Designing a nanobody against a Nevskia DUF4845 protein

A glutamate sits on a strand of the target site, in line with two aspartates and close to a water-repelling isoleucine. The target is a DUF4845 domain-containing protein from Nevskia, possibly just one domain of it, and the binder is a 116-residue nanobody. All structures and binding outcomes here are computed, not measured.

Target sequence: MNLRKAQLGLTLWSGLYLFGSLGFFALCAIKIGPLYLNEFQINRAVRDVAAQSSVVGSEVDVTAVRSSLQRRWDIDYLRQLEPRDIKVIRTTGGLFLSYDYDAEVSLFANIIVVARFKADIPLRAVPGG

Starting nanobody: QVQLVESGGGLVRTGGSLRLSCAASGSFIGRGRRKWYRQAPGLQREWIATIYLSGRTSYASSVEGRFTGSRENEETVYLYLNNLEPEDTAVYYCEVYDHVTGTEYWGQGTQVTVSS

Predicted complex (target, then binder):
Amino acid sequence: MNLRKAQLGLTLWSGLYLFGSLGFFALCAIKIGPLYLNEFQINRAVRDVAAQSSVVGSEVDVTAVRSSLQRRWDIDYLRQLEPRDIKVIRTTGGLFLSYDYDAEVSLFANIIVVARFKADIPLRAVPGG
Amino acid sequence: QVQLVESGGGLVRTGGSLRLSCAASGSFIGRGRRKWYRQAPGLQREWIATIYLSGRTSYASSVEGRFTGSRENEETVYLYLNNLEPEDTAVYYCEVYDHVTGTEYWGQGTQVTVSS
Repeated sequence: MNLRKAQLGLTLWSGLYLFGSLGFFALCAIKIGPLYLNEFQINRAVRDVAAQSSVVGSEVDVTAVRSSLQRRWDIDYLRQLEPRDIKVIRTTGGLFLSYDYDAEVSLFANIIVVARFKADIPLRAVPGG
Repeated sequence: QVQLVESGGGLVRTGGSLRLSCAASGSFIGRGRRKWYRQAPGLQREWIATIYLSGRTSYASSVEGRFTGSRENEETVYLYLNNLEPEDTAVYYCEVYDHVTGTEYWGQGTQVTVSS
């Protein structure tokens, strides 16, 4: 009823294609996946620093923010983005911690994959005048 | 192993301009982002610019609008210093992150002096 669905010739080519596809997908996941995991950790770290930072009116202690970011990077061993590259920017909507970076990884041979990550994370406002 | 050589520093008057270059050599080198730092005497090293492999750039607020980075190729990047002020006097360093080894490499630095 369903015994001879595949022929040797088709099975050979299908096997080659399947192995090639799985190998490529696995390579991509192993090489590219960590970039996204690292970005997730960076985003969390920046959000945590933003949440614990005090903004009085439109002022913030940039030195304290920088120190907190550096401590998070040292503890979590974050890569690709340096804490010094994170900016405190003033917008009409308040103060933000802003980053915009390219994450890079070597896929194989001379092929490099670049993923761009950016975010603007609002600093927690404390009413003070 | 990666070697970085900075060049183009010198003495310039206030309001002048310089072009710094950073050339990388080595095995699979120059394939990552390039950063520029500076260190004035008695101060901590300050990040000033990042030039990504794509050619996209990011700058510290203190130099944005005055300094421009560009990438000639995978090995060589430039930093154009415009409208220099005496407070820009420092040793300028180039750094590359080798994403294959996870290692940061630094150059020896090039002196930039801005006179009044």

Residues are numbered sequentially along each chain, not by an antibody scheme. Each step makes two swaps in the current lead, the best design so far.

1. After F28→L + H99→Y, how well is the binder predicted to bind? Result: Probably less well than before. In the starting binder, F28 in CDR1 rests on the target's A109 and N110, and H99 in CDR3 lies against target I112. The swaps shrink one side chain and enlarge the other, but the variant has no reliable pose to show which matters.

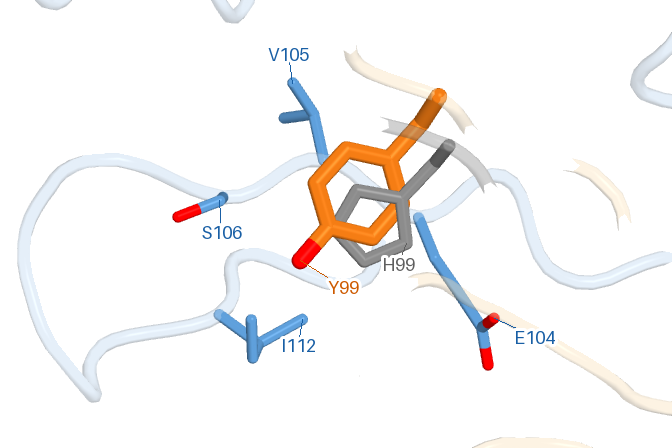
H99→Y near target E104, V105, S106 and I112, with the old side chain gray, the new one orange and target residues blue. Here and below, any dashes link polar atoms that lie close in one sampled model; only those that persist from model to model count as bonds in the text.

2. Is the F28→P + Y52→F variant predicted to be a stronger binder? Result: No, a weaker one. Binder Y52 in CDR2 lies against target Y101 and D102. Phenylalanine keeps its ring but lacks the hydroxyl, while proline removes the aromatic ring at 28 and constrains CDR1. The variant's placement is uncertain, so either could be responsible.

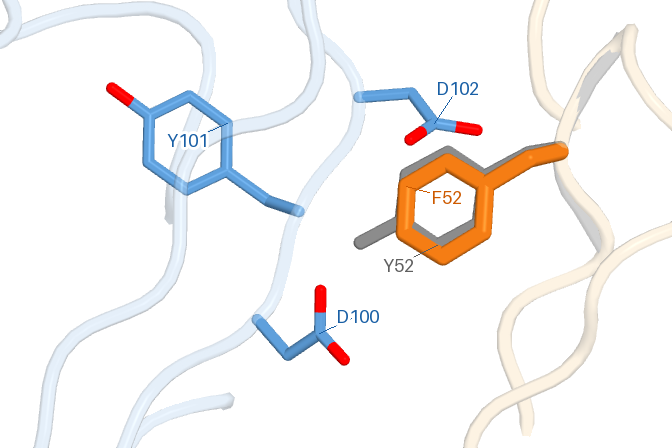
Y52→F beside target D100, Y101 and D102.

3. Would the L53→P + S54→R variant be expected to bind less well than the current lead? Result: Yes, far less well. In CDR2, binder L53 touches target I112 and makes a backbone hydrogen bond to target E104, while S54 only grazes target D102. Proline has no backbone NH to donate, and arginine may be too bulky despite its suitable charge. Without a dependable pose, both remain guesses.

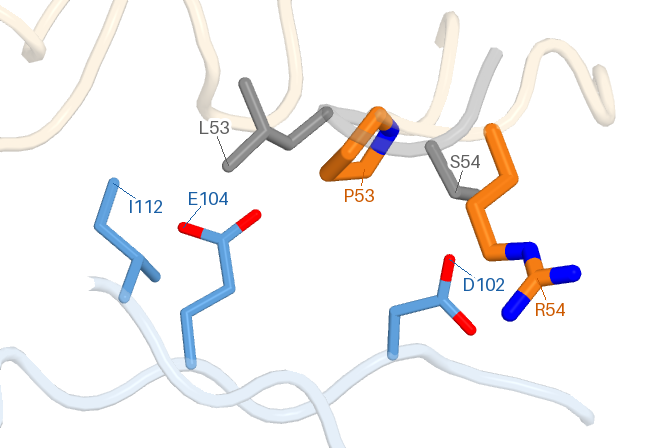
L53→P + S54→R with target D102, E104 and I112.

4. Does I29→L + T57→V reduce the binder's predicted affinity? Result: No, it raises it. Neither old residue touches the target consistently. The new L29 in CDR1 settles against target N110, perhaps because leucine branches farther from the backbone, while V57 in CDR2 still has no lasting contact. The new contact is a plausible cause, though the swaps are not tested apart. Both enter the current lead.

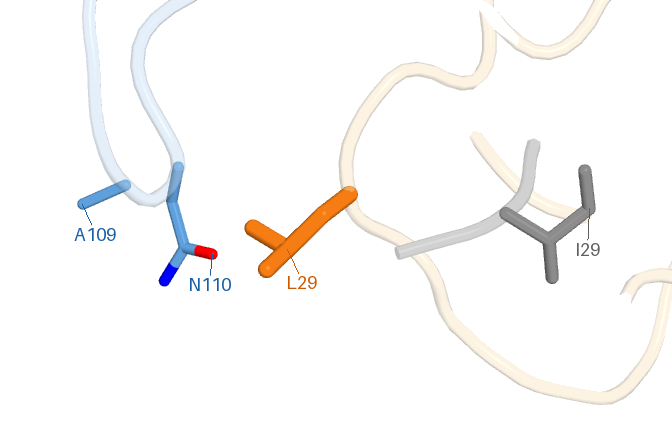
I29→L near target A109 and N110, with the old binder laid onto the new pose.

5. Relative to the current lead, is L53→V + H99→Y modelled as tighter or looser? Result: Much looser. The shorter binder V53 stays against target E104 and adds a backbone hydrogen bond to it, but loses target I112. Binder H99, which now hydrogen-bonds to target E104, gives way to a tyrosine lying on target S106 and I112 without that bond. Either loss could contribute.

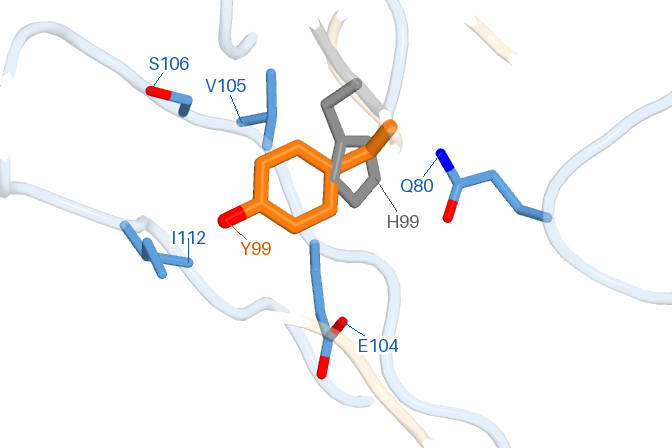
H99→Y with target E104, V105, S106 and I112.

6. What is the predicted binding outcome of S58→T + G102→E? Result: An improvement. Binder S58 in CDR2 only brushes target K87, whereas T58 hydrogen-bonds to target D85 and nestles against it. Threonine's extra methyl may hold its hydroxyl toward the acid. Binder position 102 in CDR3 has no stable contact before or after, so its share is unclear. The current lead takes both swaps.

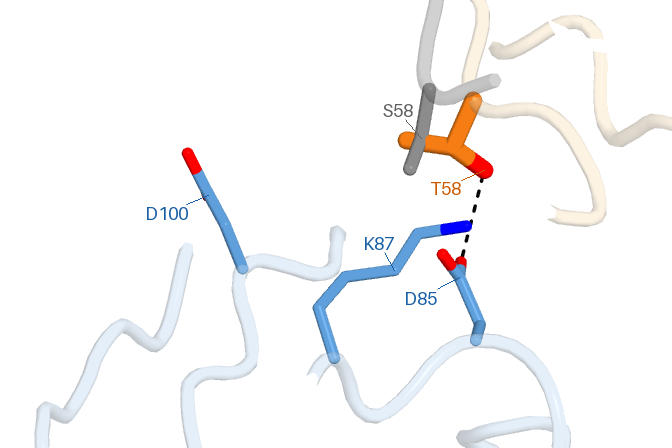
S58→T near target D85, K87 and D100.

7. After G30→Q + S54→T, how well is the binder expected to bind? Result: Probably better than before. Binder G30 in CDR1 has no side chain to offer, but Q30 hydrogen-bonds to target S106 and the backbone of A109, and lies against I112. Binder T54 turns a faint touch on target D102 into a hydrogen bond. Each may help, and both are carried forward.

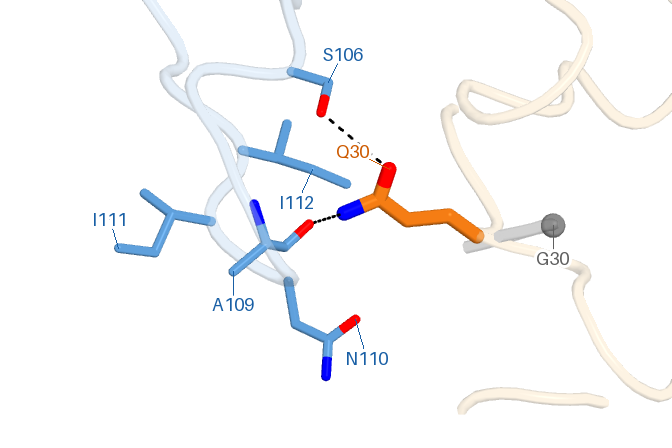
G30→Q among target S106, A109, N110, I111 and I112.

8. Is the Y52→H + T58→Q variant predicted to be a stronger binder? Result: No, it is much weaker. The smaller binder H52 keeps target D102 but loses Y101. Binder Q58 still hydrogen-bonds to target D85, but now leans on Y101 instead. Elsewhere, binder Y37, W47 and Y59 lose contacts with target E82, R84 and K87, respectively, suggesting that the fit shifts across the interface.

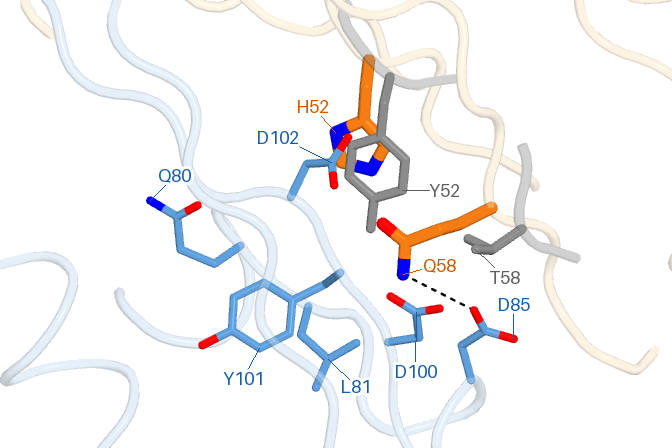
Y52→H + T58→Q with target D85, D100, Y101 and D102.

9. Would the Y59→Q + H99→N variant be expected to bind less well than the current lead? Result: Yes, by a wide margin. Binder Q59 in CDR2 preserves the backbone hydrogen bond to target K87. Binder N99 keeps the bond to target E104 and the contact with I112, but loses the ring's snug fit against E104, V105 and S106. Binder Q30 and Y37 each lose a hydrogen bond, L53 gains one, and K35 moves its salt bridge from target E82 to D85. The binder's own E104 also approaches the like-charged target E82. Keeping the hydrogen bonds at the swapped positions is apparently not enough.

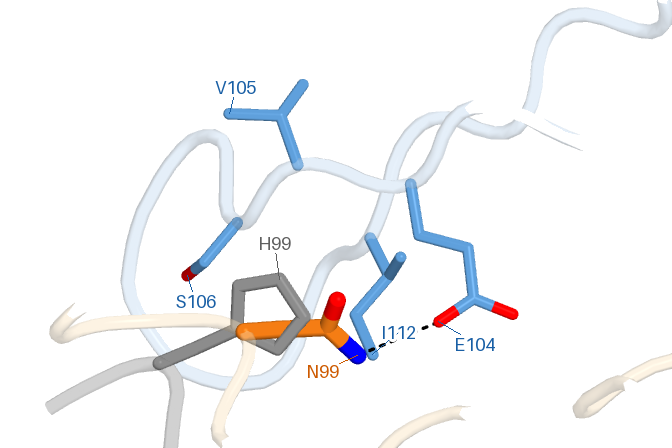
H99→N beside target E104, V105, S106 and I112.

10. Does R33→D + H99→Q reduce predicted affinity? Result: Yes, sharply. Binder R33 in CDR1 hydrogen-bonds through its backbone to target E104. Aspartate brings negative charge toward this acidic region, and glutamine removes the ring at 99. No trustworthy pose emerges to separate these explanations.

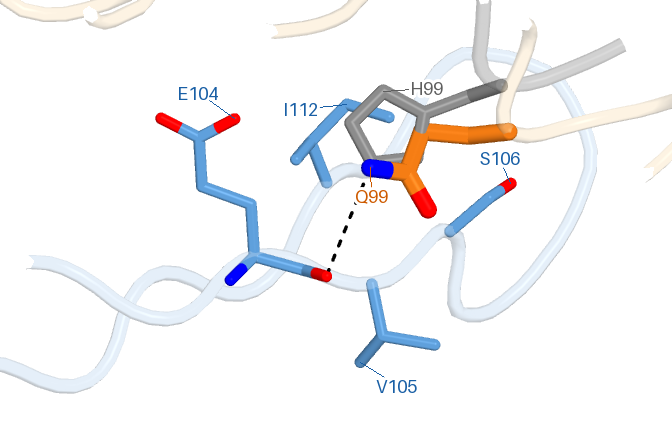
H99→Q near target E104, V105, S106 and I112.

11. Relative to the current lead, is R33→L + Y52→F modelled as tighter or looser? Result: Far looser. The binder gives up a positive charge near target E104 and a hydroxyl on the ring that meets target Y101 and D102. Both changes make it less polar opposite an acidic strand, a possible cause that the uncertain pose cannot confirm.

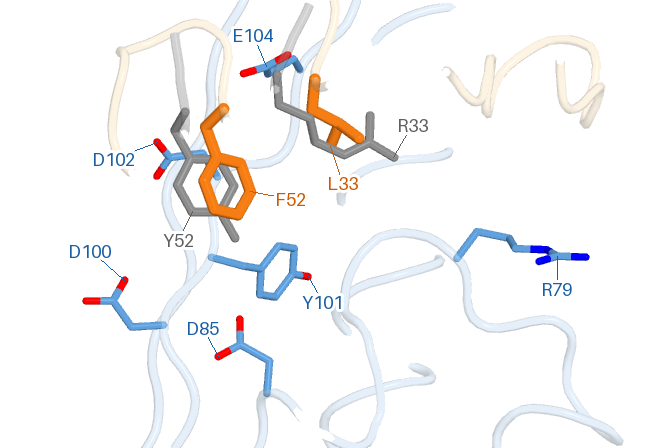
R33→L + Y52→F with target R79, D85, Y101, D102 and E104.

12. What is the predicted binding outcome of R31→W + L53→V? Result: No meaningful shift, so the current lead stays. Binder position 31 in CDR1 only skims target I112 with either side chain. Binder V53 again loses I112, while T54 picks up target V114. Valine seems tolerable here, which points to H99→Y as the likelier problem in step 5, although the surrounding sequence differs.

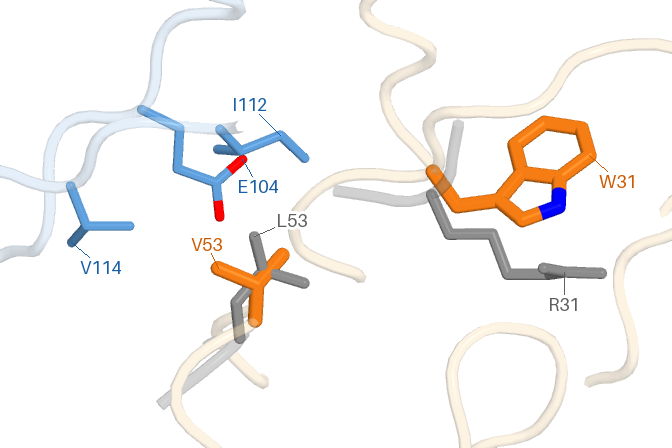
R31→W + L53→V with target E104, I112 and V114.

13. After Y52→I + T58→N, how well is the binder predicted to bind? Result: Probably far less well than before. Isoleucine removes the binder's flat ring from target Y101 and D102, and asparagine replaces the threonine fitted against target D85. The model cannot place this variant with confidence, so neither swap can be singled out.

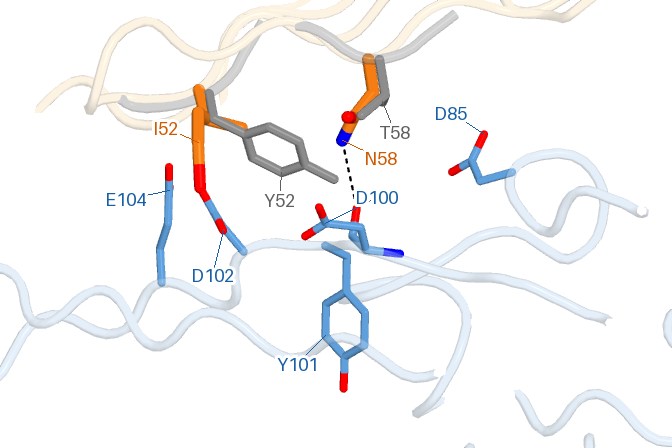
Y52→I + T58→N near target D85, D100, Y101 and D102.

14. Is the R33→K + T58→Y variant predicted to be a stronger binder? Result: No, it is weaker. Binder K33 keeps the charge and the backbone bond to target E104, and adds a hydrogen bond to the backbone of target Q80. Binder Y58 lies on target D85 and K87, bonding to the backbone of D85. In the framework, Y37 switches from target E82 to R84, and W47 loses E82. The bulky tyrosine may nudge the binder aside, but the contacts do not settle the cause.

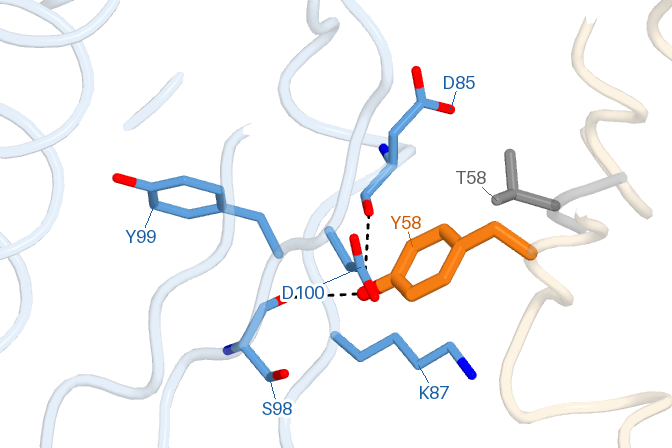
T58→Y beside target D85, K87 and D100.

15. Would the G32→V + R56→K variant be expected to bind less well than the current lead? Result: Yes, much less well. Binder K56 in CDR2 keeps arginine's salt bridges to target D100 and D102, and remains near the positive target R116, though no longer resting on it. Binder V32 in CDR1 hardly meets the target. Binder L53 gains a backbone bond to target E104, but Q30 loses its hold on target S106, A109 and I112. Replacing the flexible glycine may reshape CDR1, though lysine cannot be cleared.

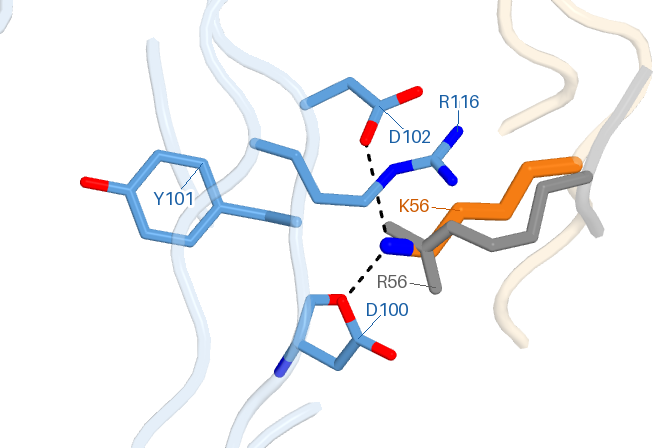
R56→K with target D100, Y101, D102 and R116.

The best design overall comes from step 7 and carries I29→L + G30→Q + S54→T + T57→V + S58→T + G102→E. It is predicted to bind far better than the start, with moderate confidence in its modelled interface.

Final nanobody: QVQLVESGGGLVRTGGSLRLSCAASGSFLQRGRRKWYRQAPGLQREWIATIYLTGRVTYASSVEGRFTGSRENEETVYLYLNNLEPEDTAVYYCEVYDHVTETEYWGQGTQVTVSS

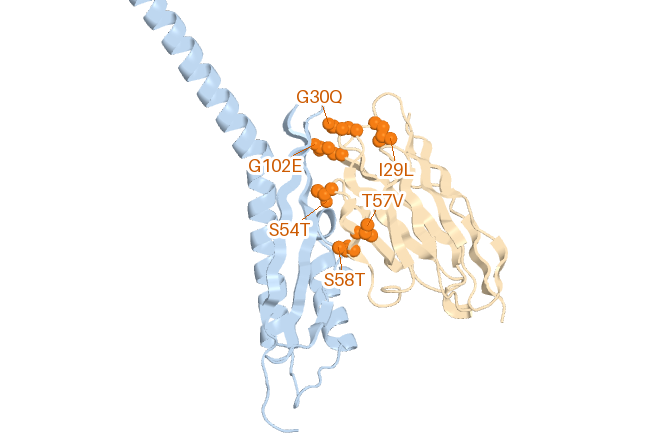
The final complex, with the target pale blue, the binder pale orange and side chains that differ from the start as orange spheres.

The predictions favor a binder that meets the target's acids with positive charges and well-fitted hydrogen bonds. Binder R56 pairs with target D100 and D102, while short hydroxyl side chains at 54 and 58 reach D102 and D85. Framework K35, Y37 and W47 gather around target E82, and the backbones of binder R33 and Y59 bond to target E104 and K87.

They also favor polar groups that offer a packing surface: tyrosine at binder 52 against target Y101, histidine at 99 between target E104 and I112, and glutamine at 30 reaching target S106 and A109. Binder 53 appears to accept leucine or valine, and 31 looks permissive. Because the swaps come in pairs, the cautions are provisional: avoid replacing Y52, H99 or R33, enlarging T58, placing proline at 28 or 53, or changing G32 and R56 together.